The target is an HTH arsR-type domain-containing protein with this sequence: MLNQMVQYIARLDTAFAALSDPTRRGVLEQLGHADASITDLADRFHMTLTGMKKHVGLLEQAGLVTTEKVGRVRTCRLGRRRLEEEAAWIERHRQLRAARFDALDAIVEELKQKEAADEQTSG

The starting binder is an antibody Fv: VH: QVQLVQSGAEVKKPGASVKVSCKASGYTFTDYLMHWVRQAPGQGLEWMGRINPDDGGTKYAPRLQDRVTMTRDTSTSTVYMELSSLRSEDTAVYYCARLGGFGGIEDYWGQGTTVTVSS VL: DVVMTQSPLSLPVTLGQPASISCKSSQSLRFNEDTNFLNWFQQRPGQSPRRLIYEASKRDSGVPDRFSGSGSGTDFTLKISRVEAEDVGVYYCMQTLQPPPTFGQGTRLEIK

Residues are numbered sequentially along each chain. Binder residues carry the prefix VH or VL, and unprefixed residues belong to the target. Every structure and binding outcome here is computed, and nothing has been measured.

The site centres on a target loop, His46, Met47 and Thr48, flanked by helices. CDR-H1 lies along this loop and forms backbone hydrogen bonds with it, while CDR-H2 meets Thr48 and Thr50. CDR-H3 reaches Thr23, Gln30 and the stretch from Arg44 to His46, and VL contacts Glu29, His33 and Arg44. Each trial modifies the best design so far, called the incumbent.

Trial 1 makes VH p.Asp31Glu in CDR-H1. The aspartate hydrogen-bonds to Thr48 through its backbone, rests against Gly51 and Lys54, and forms a salt bridge with that lysine. There is reason to expect that the mutation makes binding neither stronger nor weaker, and the incumbent stays. Glutamate loses the packing against Lys54 but keeps the salt bridge and backbone bonds, suggesting that either acid can serve.

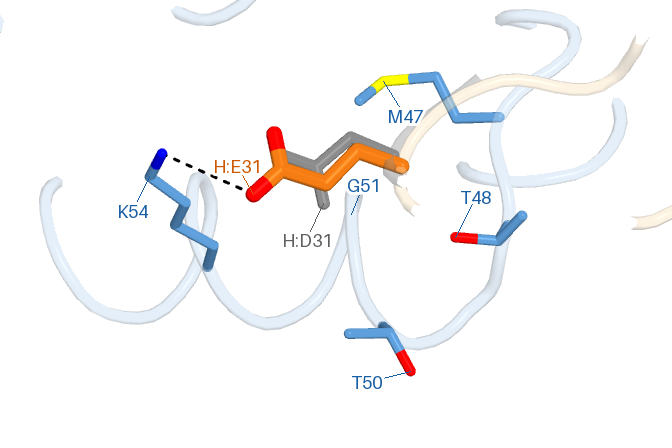
VH p.Asp31Glu, with the old side chain in gray, the new one in orange, and target Thr48, Gly51, Lys54 and their neighbours in blue. Throughout, dashed lines are the polar contacts of just the one model drawn; the text follows the consensus of the predictions, so the two can differ.

Trial 2 makes VH p.Phe102Trp in CDR-H3, where phenylalanine lies against Gln30 and Phe45 and pairs its backbone with that of Arg44. With this mutation, binding is predicted to stay about level, so it is not adopted. The pose shifts, tryptophan retains only the Phe45 contact, and VH Leu99 stops packing against His46. The contacts do not explain why these losses cost so little.

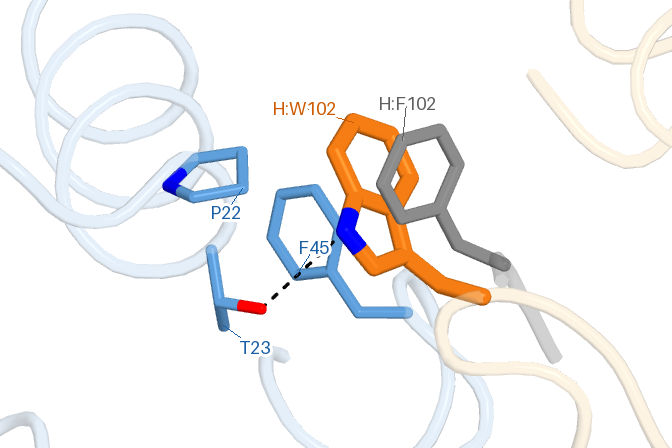
VH p.Phe102Trp near target Pro22, Thr23 and Phe45, with the old binder laid onto the new pose.

Trial 3 makes VH p.Asn52Leu in CDR-H2, replacing an asparagine that sits against Thr48. The modelled complex is likely looser than the incumbent's. No reliable pose emerges, so the new contacts are unknown. A branched, nonpolar side chain may suit the threonine's surroundings less well than an amide does.

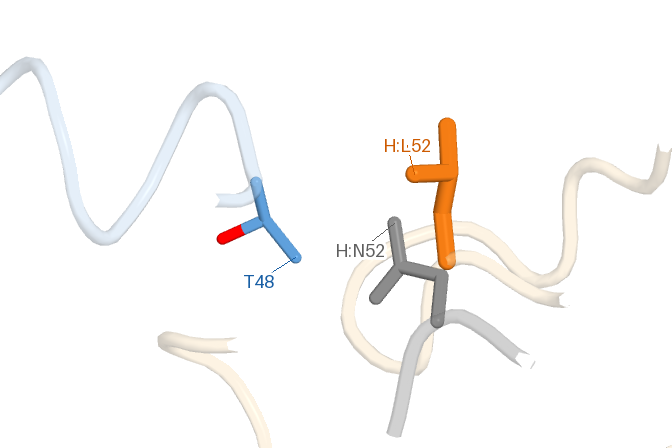
VH p.Asn52Leu beside target Thr48.

Trial 4 makes VH p.Asp54Ile, also in CDR-H2. The aspartate touches Thr48 and hydrogen-bonds to Thr50. There is reason to expect much weaker binding, and the binder can no longer be placed with confidence. An isoleucine side chain cannot accept a hydrogen bond, which plausibly leaves Thr50 without its partner.

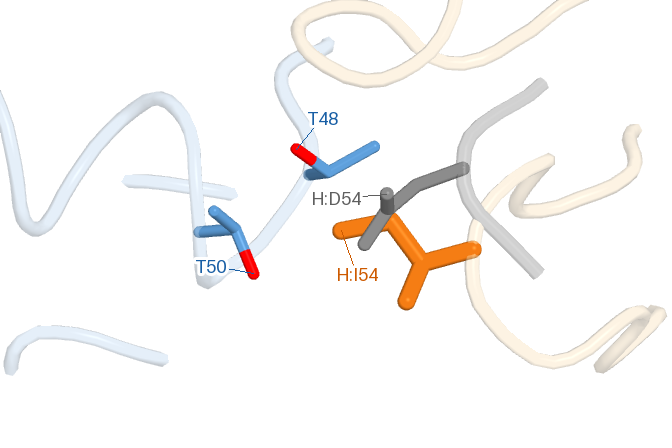
VH p.Asp54Ile beside target Thr48 and Thr50.

Trial 5 combines VH p.Thr30His and p.Asp31Leu in CDR-H1 with VH p.Gly101Asn and p.Ile105Phe in CDR-H3. The threonine and aspartate backbones bond to Thr48, and the aspartate pairs with Lys54. The glycine grazes Arg44, Phe45 and His46, and the isoleucine rests on Thr23. If these mutations are applied, predicted binding falls sharply. There is no dependable pose to inspect. Removing the salt bridge may contribute, but no single mutation can be blamed.

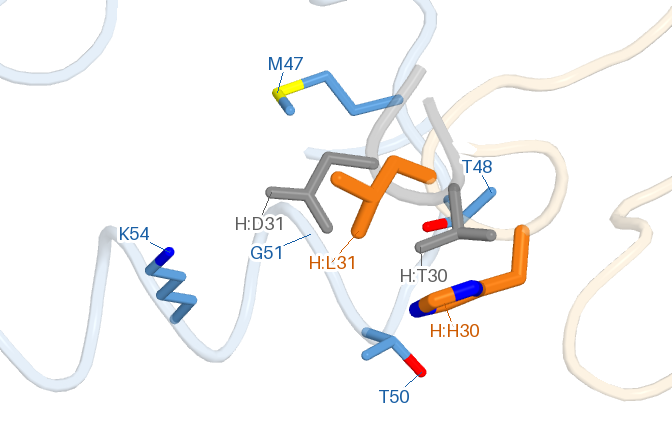
VH p.Asp31Leu and p.Thr30His near target Thr48, Gly51 and Lys54.

Trial 6 makes VH p.Thr30Gln, at the CDR-H1 threonine whose backbone bonds to Thr48. The modelled complex is likely about as tight as the incumbent's, and threonine stays. The bond survives, as a main-chain interaction often does when the side chain changes. Elsewhere, VH Leu99 loses its packing against His46.

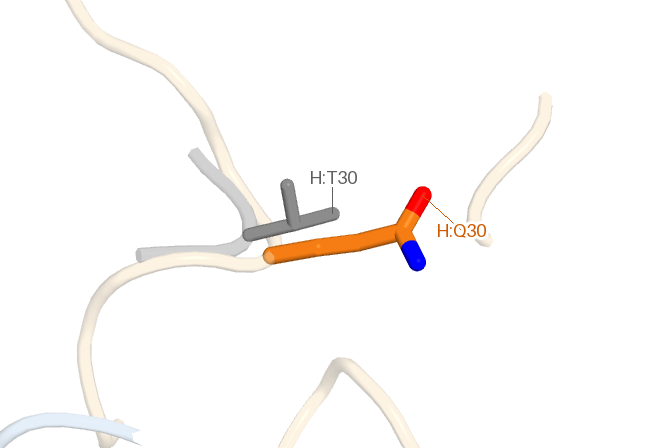
VH p.Thr30Gln, with no target residue close enough to be drawn.

Trial 7 makes VH p.Ile105Asn in CDR-H3, replacing the isoleucine that rests on Thr23. There is reason to expect stronger binding, and this design becomes the incumbent. Asparagine only brushes Thr23, Phe45 and Met47, but VH Leu99 exchanges its packing against His46 for a hydrogen bond from its backbone. The benefit may therefore be indirect, with a smaller, polar residue letting CDR-H3 settle against the target loop.

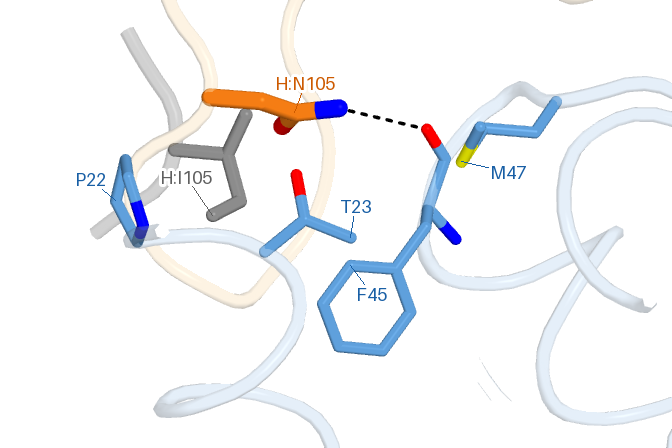
VH p.Ile105Asn among target Pro22, Thr23, Phe45 and Met47.

Trial 8 makes VL p.Phe37Tyr in CDR-L1. In the incumbent, this phenylalanine has only a glancing contact with Arg44. If the mutation is applied, binding is predicted to drop steeply, and no trustworthy pose remains. So slight a contact does not explain the loss, although the added hydroxyl may lack room or a bonding partner.

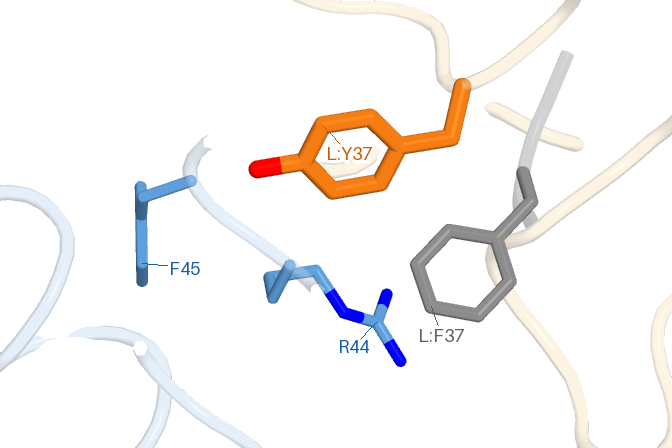
VL p.Phe37Tyr near target Arg44 and Phe45.

Trial 9 makes VH p.Gly101Lys, at the CDR-H3 glycine that skims Arg44, Phe45 and His46. The predicted complex is likely no tighter or looser, so the incumbent stands. Lysine lies against Thr48, but in a different pose. The even result therefore does not show that the incumbent's pose has room for a long side chain here.

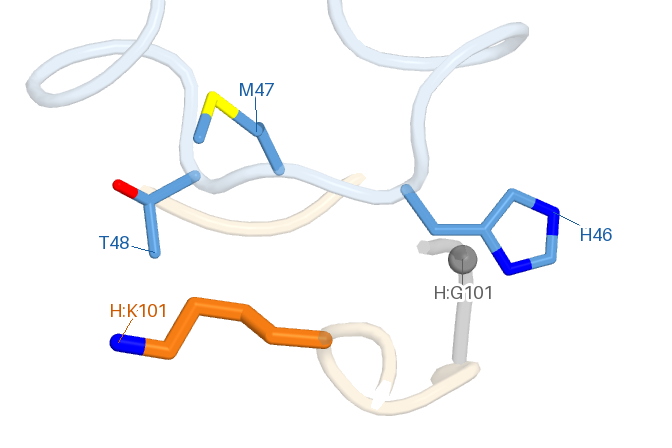
VH p.Gly101Lys near target His46, Met47 and Thr48, with the old binder laid onto the new pose.

Trial 10 combines VH p.Asp31Tyr, p.Tyr32Glu and p.Asp54Asn with VL p.Thr35Val. VH Asp31 pairs with Lys54, VH Tyr32 leans on Met47, and VH Asp54 bonds to Thr50. In CDR-L1, VL Thr35 lightly touches Gln30 and His33. There is reason to expect far weaker binding, and the pose is too uncertain to read. The set alters charge, packing and hydrogen bonding together, so their effects cannot be separated.

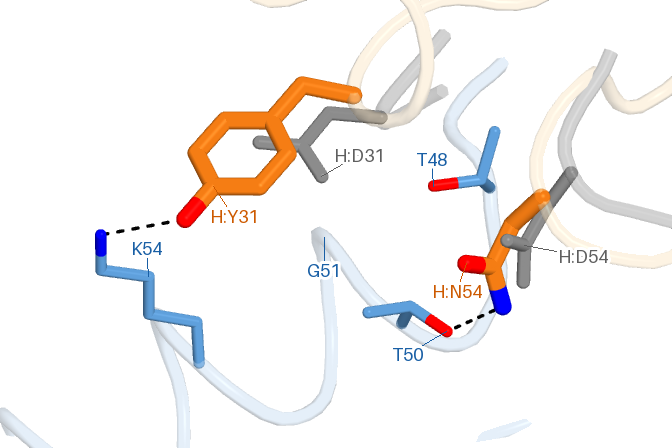
VH p.Asp31Tyr and p.Asp54Asn near target Thr48, Thr50, Gly51 and Lys54.

Trial 11 makes VH p.Asp31Tyr alone, replacing the acid that pairs with Lys54 and bonds through its backbone to Thr48. With this mutation, predicted binding goes down. Tyrosine preserves the backbone bonds and lies across Thr50, Gly51 and Lys54, but forms no salt bridge. Since glutamate is tolerated, charge appears to matter more here than added packing. The loss is milder than in trial 10, implying that the other mutations account for part of that result.

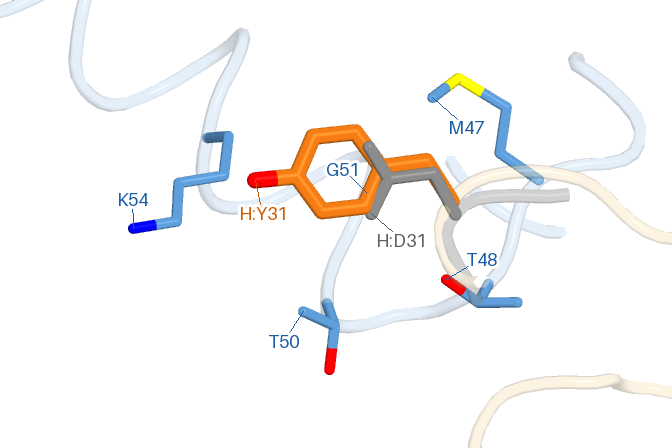
VH p.Asp31Tyr beside target Thr48, Thr50, Gly51 and Lys54.

Trial 12 makes VH p.Leu33Trp in CDR-H1. Leucine contacts His46 and Met47 and shares a backbone hydrogen bond with His46. The modelled complex is likely tighter than the incumbent's, and the mutation is carried forward. Tryptophan keeps those interactions, reaches Asp43 and hydrogen-bonds to the Met47 backbone, while VH His35 gains a bond to His46. The indole probably suits this loop by offering both a broad surface and an NH donor.

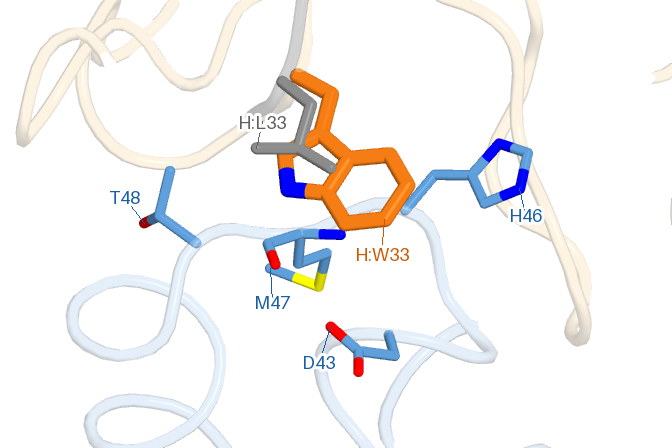
VH p.Leu33Trp beside target Asp43, His46, Met47 and Thr48.

Trial 13 combines VH p.Pro53Thr in CDR-H2, VL p.Phe37Pro in CDR-L1, and VL p.Thr96Leu and p.Gln98Gly in CDR-L3. VH Pro53 grazes Thr48 and VL Thr96 grazes His46, while the other two residues have no persistent target contact in the incumbent. There is reason to expect stronger binding, and all four mutations are kept. The new residues touch the target no more than the old ones, yet VL Asp34 gains a hydrogen bond to His33, as does VL Thr35 to Gln30. CDR-L1 may be better positioned, though no individual mutation can take the credit.

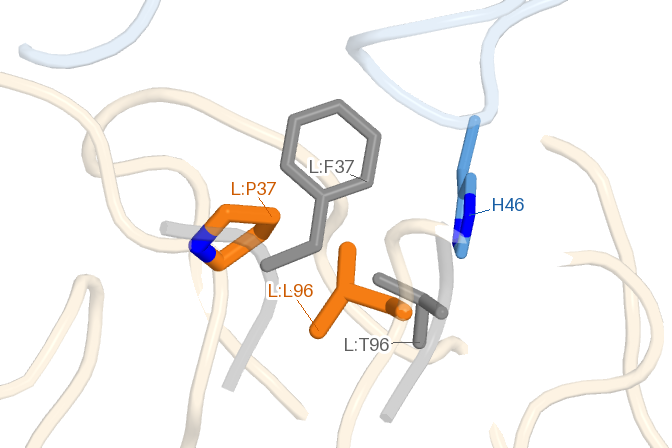
VL p.Thr96Leu and p.Phe37Pro with target His46.

Trial 14 combines VH p.Thr30Tyr, p.Tyr32Gln, p.Trp33Ser and p.Asn105Phe. The threonine backbone bonds to Thr48, the tyrosine leans on Met47, and the tryptophan covers Asp43 and the target loop. The asparagine by now hydrogen-bonds to the Phe45 backbone. If these mutations are applied, binding is predicted to decline, and the incumbent stays. VH Tyr30 keeps the backbone bond, but VH Gln32 and VH Phe105 make only faint contacts, and VH Ser33 bonds to the His46 backbone without the indole's packing. VH Arg50 gains a salt bridge to Asp43, and VH Asp54 gains bonds to the Leu49 and Thr50 backbones. These additions apparently cannot offset the losses around the loop.

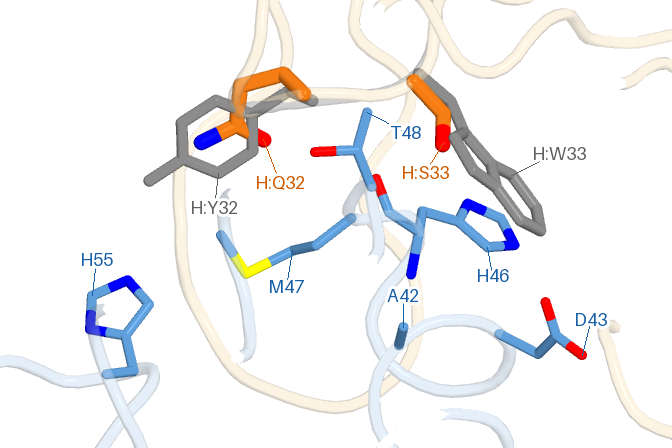
VH p.Trp33Ser and p.Tyr32Gln near target Asp43, His46, Met47 and Thr48.

The best design is that of trial 13, which is predicted to bind far better than the starting Fv. It carries VH p.Leu33Trp, p.Pro53Thr and p.Ile105Asn, together with VL p.Phe37Pro, p.Thr96Leu and p.Gln98Gly, and its interface is modelled with confidence.

Its sequence is: VH: QVQLVQSGAEVKKPGASVKVSCKASGYTFTDYWMHWVRQAPGQGLEWMGRINTDDGGTKYAPRLQDRVTMTRDTSTSTVYMELSSLRSEDTAVYYCARLGGFGGNEDYWGQGTTVTVSS VL: DVVMTQSPLSLPVTLGQPASISCKSSQSLRFNEDTNPLNWFQQRPGQSPRRLIYEASKRDSGVPDRFSGSGSGTDFTLKISRVEAEDVGVYYCMQLLGPPPTFGQGTRLEIK

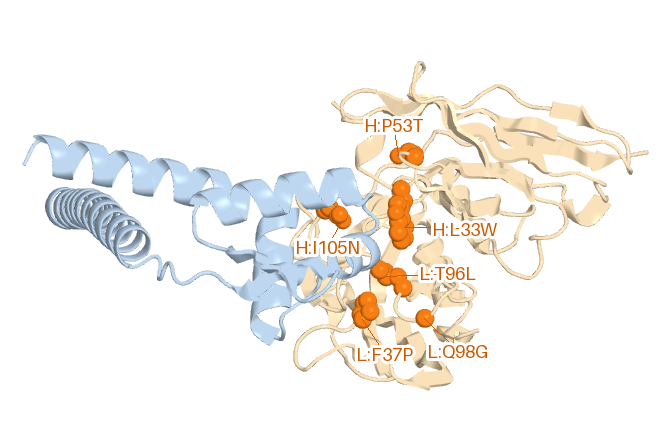
The final complex, with the target in pale blue, the binder in pale orange, and side chains that differ from the start as orange spheres.

The predictions favor a binder that holds the target loop from His46 to Thr48 with backbone hydrogen bonds and covers it with aromatic side chains, tyrosine at VH 32 and tryptophan at VH 33. Around this core they favor an acid at VH 31 for Lys54, histidine at VH 35 for His46, and small polar residues at VH 52, VH 54 and VH 105. An aromatic ring at VH 102 meets Phe45, polar CDR-L1 residues bond to Gln30 and His33, and VL Lys58 pairs with Glu29. They disfavor removing the charge at VH 31, placing branched hydrophobic residues at VH 52 or VH 54, and introducing tyrosine at VL 37. Stripping the aromatics from CDR-H1 also appears costly, although that evidence comes only from combined mutations.